Designing a minibinder against a Sporomusaceae transposase-like protein

A phenylalanine stands out from a strand of the target, a transposase IS200-like domain-containing protein from Sporomusaceae, and the hydrophobic side chains of a 65-residue minibinder gather around its ring.

Target sequence: MKIPYIKHNHSICLLVYHFVTVTKRRKPEFEGIDLKLFKAAIANYPITIHVGEIMPDHIHLLIQAPAIFSPAYLAKLIKGCSSRAIGKDQKENWHGFSTGYFISTTGGTAVDAVKAYIENQKHED

Starting binder: MREVRYPEYIVQFTRVGGAYVARLFRATDEPRPENALEVVIVMASDEDLDRDIDVFASGIVKMAQ

All structures and binding outcomes here are computed, and none has been tested by experiment.

That phenylalanine, Phe102, meets Val40 and Val42 from the binder's fourth strand and Phe56, Ile60 and Met63 from its helix. The helix also makes polar contacts with target Arg26, Glu53, Ser98 and Thr99. Each design carries substitutions in the parent, meaning the best binder so far.

The first design combines V42M with G59F, and predicted affinity falls sharply. In the parent, Val42 rests against target Phe102, while helix residue Gly59 grazes target Val20, His60 and Phe102. The new complex cannot be modelled reliably; either larger side chain may crowd the interface.

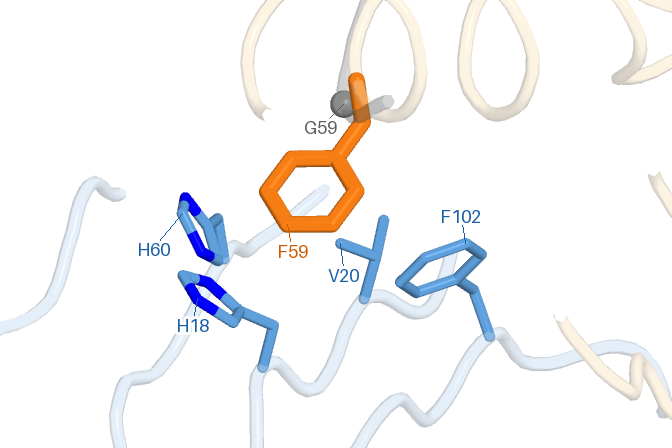
G59F, with the old residue in gray, the new in orange, and target His18, Val20, His60 and Phe102 in blue. The close-ups each come from a single predicted structure, whose polar contacts are dashed; the discussion ignores those that don't recur across predictions.

With M43E and F56W, the design is much less likely to bind, by the model. Met43 pairs its backbone with target Tyr101, and Phe56 fits among target Val20, Val22, Gly100, Tyr101 and Phe102. No dependable arrangement emerges, perhaps because tryptophan is too bulky there.

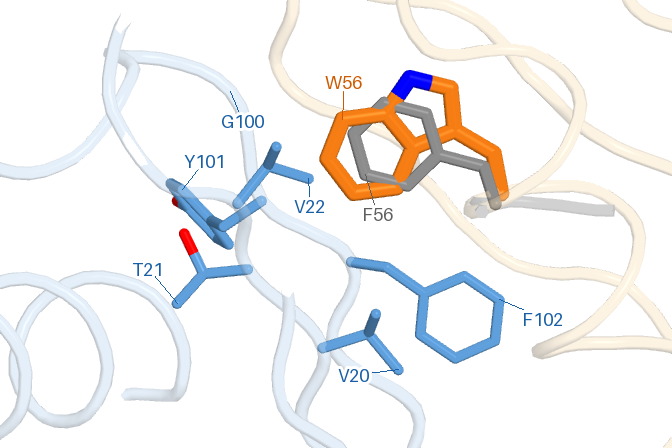
F56W among target Val20, Val22, Tyr101 and Phe102.

Pairing M43E with K62R leaves predicted affinity about level, and the parent stays. Glu43 keeps the backbone hydrogen bond to target Tyr101, while Arg62 preserves the salt bridge to target Glu53 and touches His60. This tolerance of Glu43 points to tryptophan as the previous design's problem.

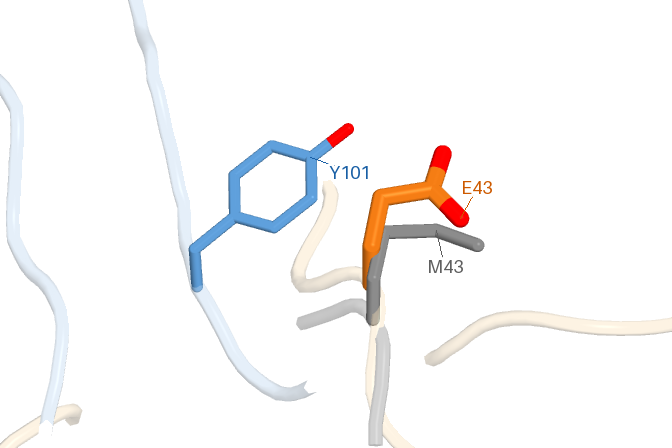
M43E beside target Tyr101.

V39A with D54R comes out far behind in the prediction. Strand residue Val39 only brushes target Ser104, whereas helix residue Asp54 forms a salt bridge with target Arg26. Charge reversal plausibly turns attraction into repulsion, though there is no trustworthy new structure to inspect.

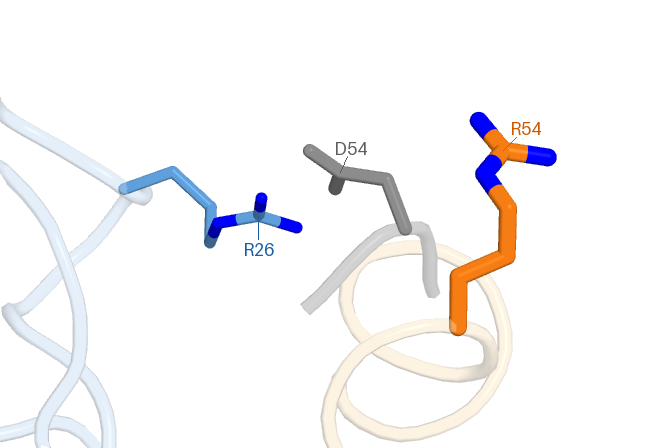
D54R beside target Arg26.

A design carrying R51Y and F56Y is expected to be a weaker binder. Tyr51 hydrogen-bonds to target Arg25 but loses the arginine's bond to Ser98. Tyr56 gains a hydrogen bond to the backbone of target Tyr101, while binder Val42 leaves target Phe102. New polar contacts, here and elsewhere, apparently fail to repay the losses.

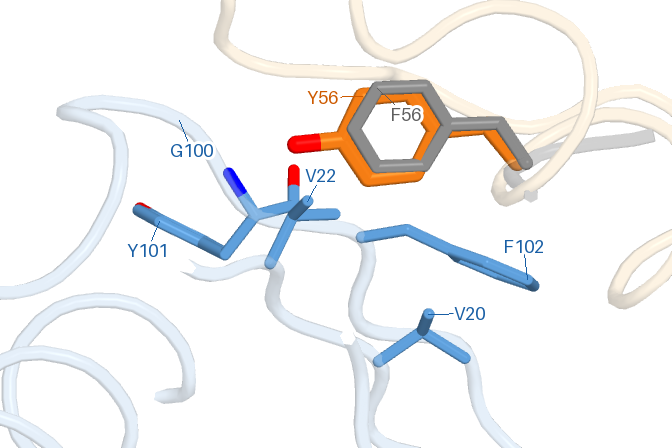
F56Y with target Val20, Val22, Gly100, Tyr101 and Phe102.

When F56Y comes with M63F, predicted affinity also falls. Tyr56 bonds to the target backbone at Gly100 and Tyr101. Phe63 retains contact with target His18 but loses Phe102 and Ser104, which flexible methionine reaches. Both tyrosine designs trail, suggesting that a hydroxyl suits this greasy patch poorly, although neither isolates it.

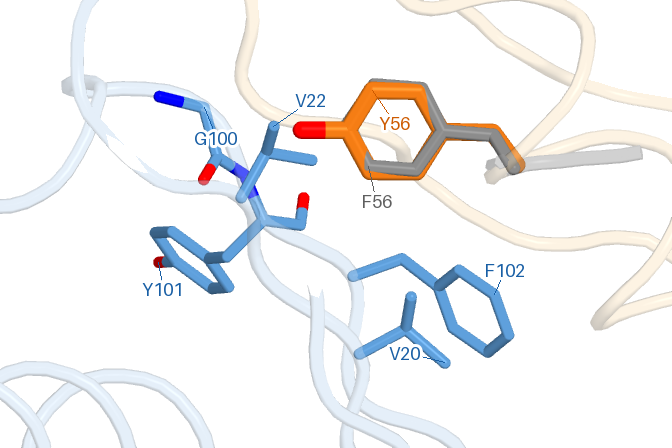
F56Y near target Val20, Val22 and Gly100 through Phe102.

Next come T14I and P31K, and predicted affinity rises. Position 14 lies on the binder's second strand and position 31 in a loop. Neither has a steady target contact before or after, so contacts do not explain the gain. This design becomes the parent.

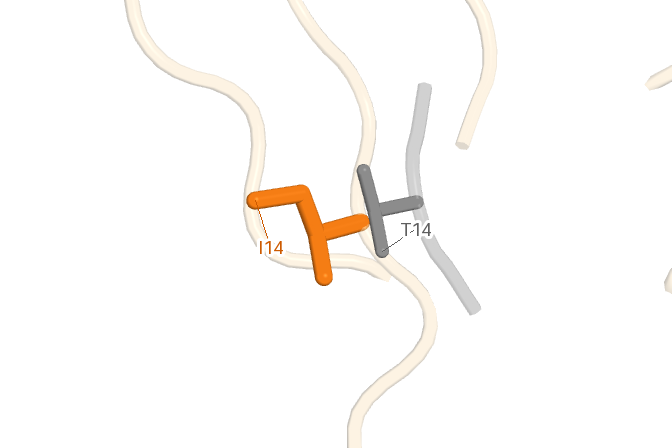
T14I, with no target residue close enough to draw.

V42L and M63Q together lower predicted affinity greatly. Leu42 only skims target Phe102, against which valine sits firmly. Gln63 hydrogen-bonds to target His18 and Ser104 but also gives up Phe102. The likely cost is poorer hydrophobic cover for that ring.

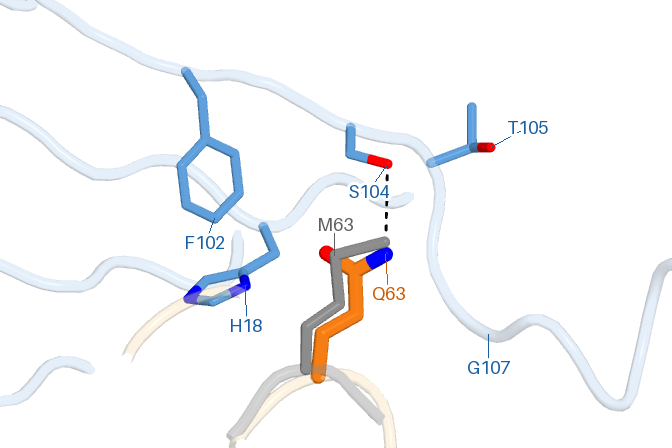
M63Q near target His18, Phe102 and Ser104.

The design with R23F and D48E comes out behind in the prediction. On the binder's third strand, Phe23 makes a faint new contact with target Ile118. In the helix, Asp48 hydrogen-bonds to target Thr99, and the longer Glu48 also reaches Ser98 and the Thr99 backbone. These added contacts leave the decline unexplained.

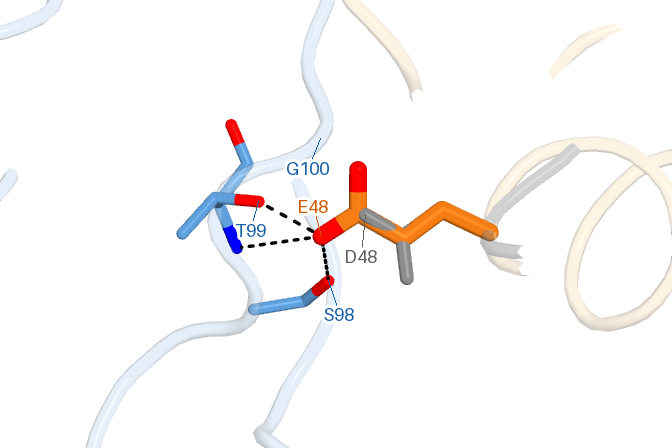
D48E near target Ser98, Thr99 and Gly100, with the old binder laid onto the new pose.

V40H plus I41L is expected to give a much weaker binder. His40 stays against target Phe102 and hydrogen-bonds to Ser104, while binder position 41 remains marginal. However, binder Val42 loses target Phe102 and binder Phe56 loses target Val20, suggesting that the altered strand unsettles the hydrophobic centre.

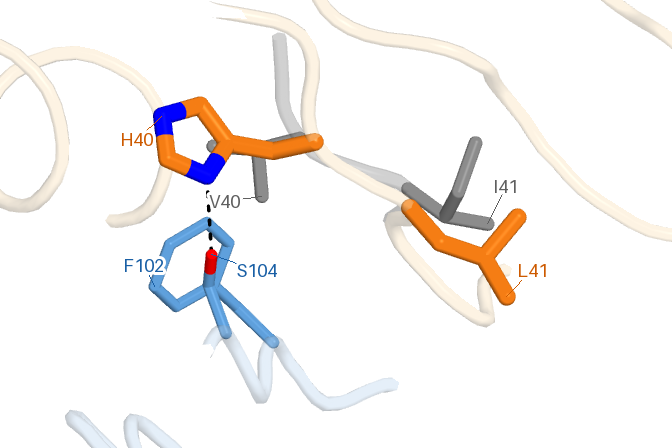
V40H and I41L beside target Phe102 and Ser104.

Combining M43E and D48E makes little difference to predicted affinity, and neither is kept. Glu43 maintains the pairing with target Tyr101, and Glu48 again bonds to target Ser98 and Thr99. Extra hydrogen bonds need not bring a net gain, since polar groups must shed water to form them.

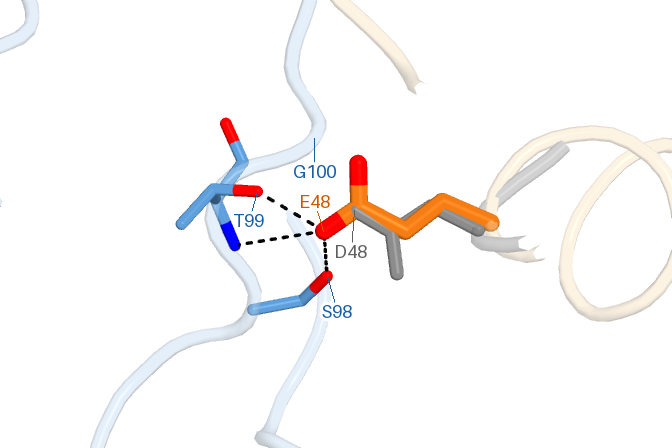
D48E beside target Ser98, Thr99 and Gly100.

F56L with K62A makes binding far less likely, by the model, which finds no reliable placement. Leucine lacks the broad ring that spans target Val20, Val22 and Phe102. Alanine can neither pair with target Glu53 nor readily reach His60, as the parent's lysine does. Either loss could matter.

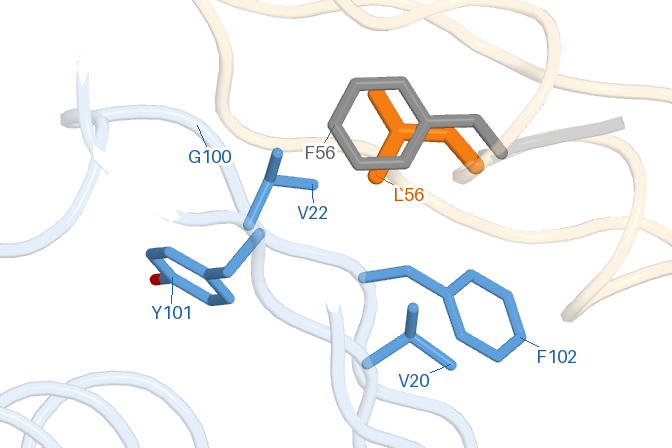
F56L among target Val20, Val22, Tyr101 and Phe102.

After V55I and K62G, predicted affinity drops steeply. Ile55 keeps valine's contacts with target Val22 and His58 and adds Arg26, but Gly62 loses target Glu53 and His60. Glycine also tends to destabilize helices, making it the likelier cause.

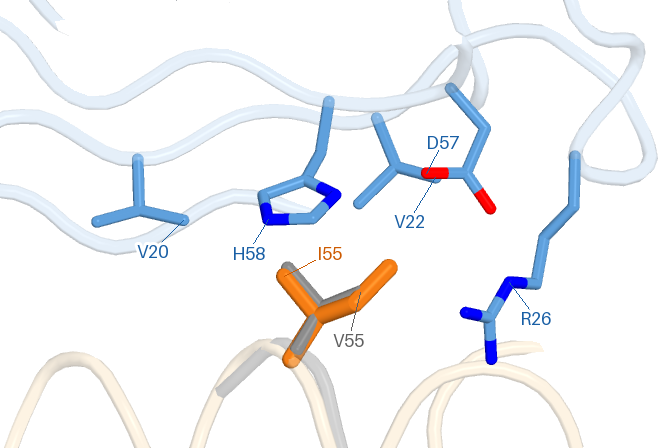
V55I near target Val22, Arg26 and His58.

R51M and I60V put the design far behind in the prediction. Met51 still lies along target Arg25 and Arg26 but lacks the hydrogen bond to Ser98, which binder Asp48 and Asp52 now engage. The shorter Val60 scarcely reaches target Phe102, and binder Met63 loses target His18. Looser packing and the lost charge may both contribute.

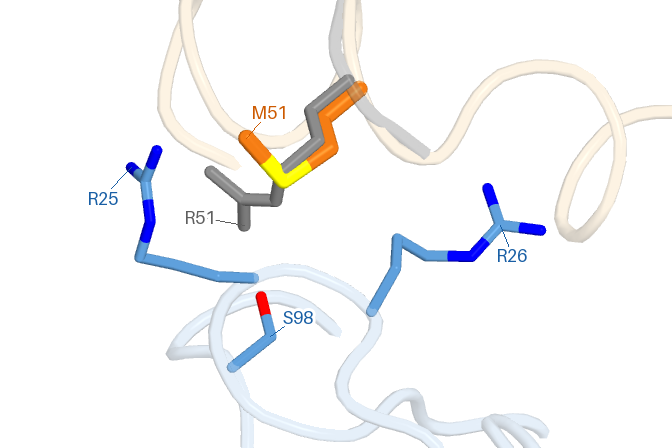
R51M with target Arg25, Arg26 and Ser98.

With V16R and D48E, the design is expected to be a stronger binder, and both substitutions carry forward. Glu48 again extends aspartate's bond with target Thr99 to Ser98 and the Thr99 backbone. Position 16, on the binder's second strand, has no lasting target contact in either form. Since the same glutamate contacts appear in designs that trail or tie, they cannot take sole credit.

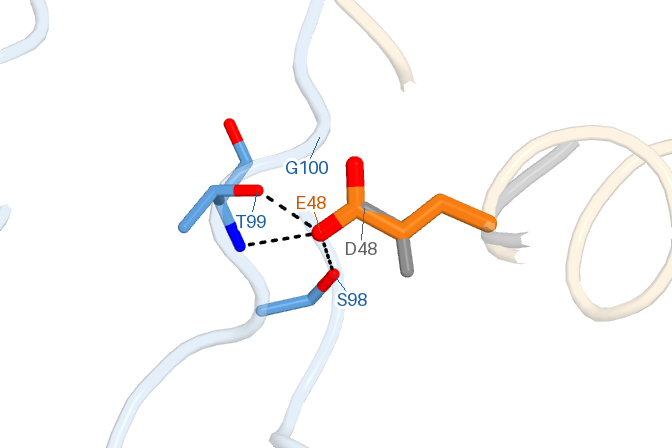
D48E at the target loop of Ser98, Thr99 and Gly100.

I41E and M43Q raise predicted affinity, giving a new parent. Glu41, like isoleucine, only brushes target Tyr101 and Phe102, and Gln43 keeps methionine's backbone bond and packing with Tyr101. The unchanged contacts offer no explanation, though polar side chains may suit a partly exposed strand.

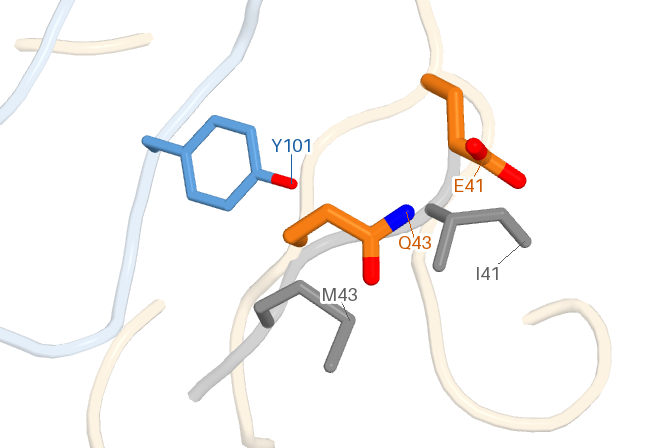
M43Q and I41E beside target Tyr101.

E48F with R51L is much less likely to bind, by the model. Phe48 abandons the hydrogen bonds to target Ser98 and Thr99, and Leu51 also loses Ser98. Binder Asp52 loses its salt bridge to target Arg26 as well. These target loops appear to need polar partners.

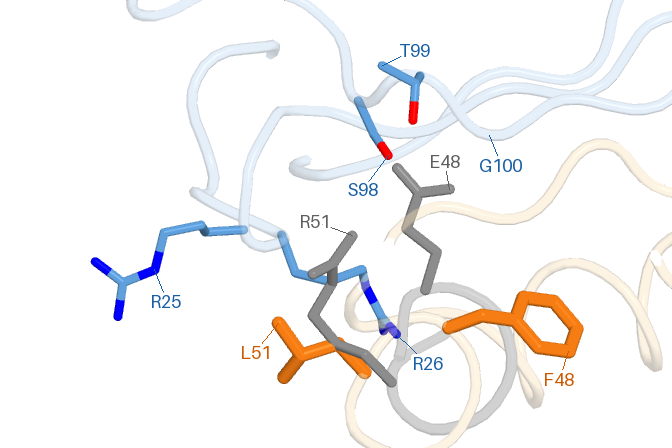
R51L and E48F near target Arg25, Arg26, Ser98 and Thr99.

For E34K with E48Y, predicted affinity falls a long way. Binder loop residue Glu34 has no steady target contact in the parent, whereas Glu48 holds target Ser98 and Thr99. The new complex is too uncertain to read, but a ring at position 48 is again a suspect.

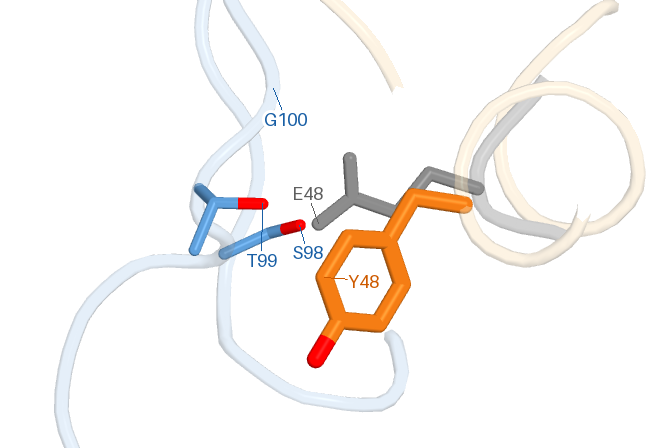
E48Y beside target Ser98, Thr99 and Gly100.

V40Y and D52E yield what is expected to be a far weaker binder, with no settled binding geometry. In the parent, Val40 sits against target Phe102 and Ser104, and Asp52 touches target Val22 while pairing with Arg26. Both replacements are larger and the charge is preserved, so poor fit is a reasonable inference.

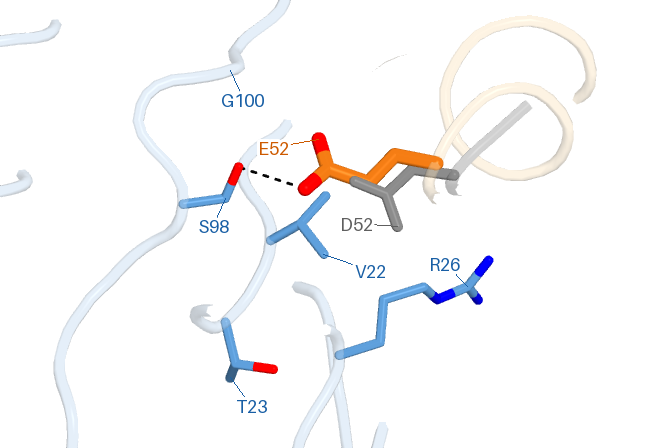
D52E near target Val22, Arg26 and Ser98.

The best design overall carries T14I, V16R, P31K, I41E, M43Q and D48E. It comes out far ahead of the starting binder in the prediction, and its interface is modelled with confidence.

Final binder: MREVRYPEYIVQFIRRGGAYVARLFRATDEKRPENALEVVEVQASDEELDRDIDVFASGIVKMAQ

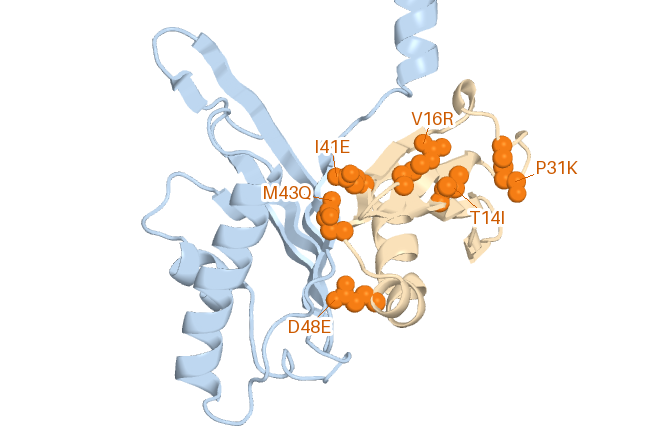
The final complex, with the target in pale blue, the binder in pale orange and side chains that differ from the start as orange spheres.

Against this target, the predictions favor closely fitted hydrophobic side chains: binder Val40, Val42, Phe56, Ile60 and Met63 around target Phe102, and binder Val55 against target Val22 and His58. Binder position 43 pairs with target Tyr101 through its backbone and accepts methionine, glutamate or glutamine.

Around that centre, they favor polar and charged partners. Binder Glu48 engages target Ser98 and Thr99, and binder Arg51 reaches target Arg25, Arg26 and Ser98. Binder Asp52 and Asp54 face target Arg26, while lysine or arginine at binder position 62 meets target Glu53.

Because the substitutions come in pairs, individual warnings remain inferences. The predictions argue against added bulk at binder positions 40, 42, 52 and 59, replacing Phe56 or Met63, shortening Ile60, placing rings at 48, reversing the charge at 54, and removing it at 51 or 62. They also disfavor hydrogen bonds gained at the expense of packing around target Phe102.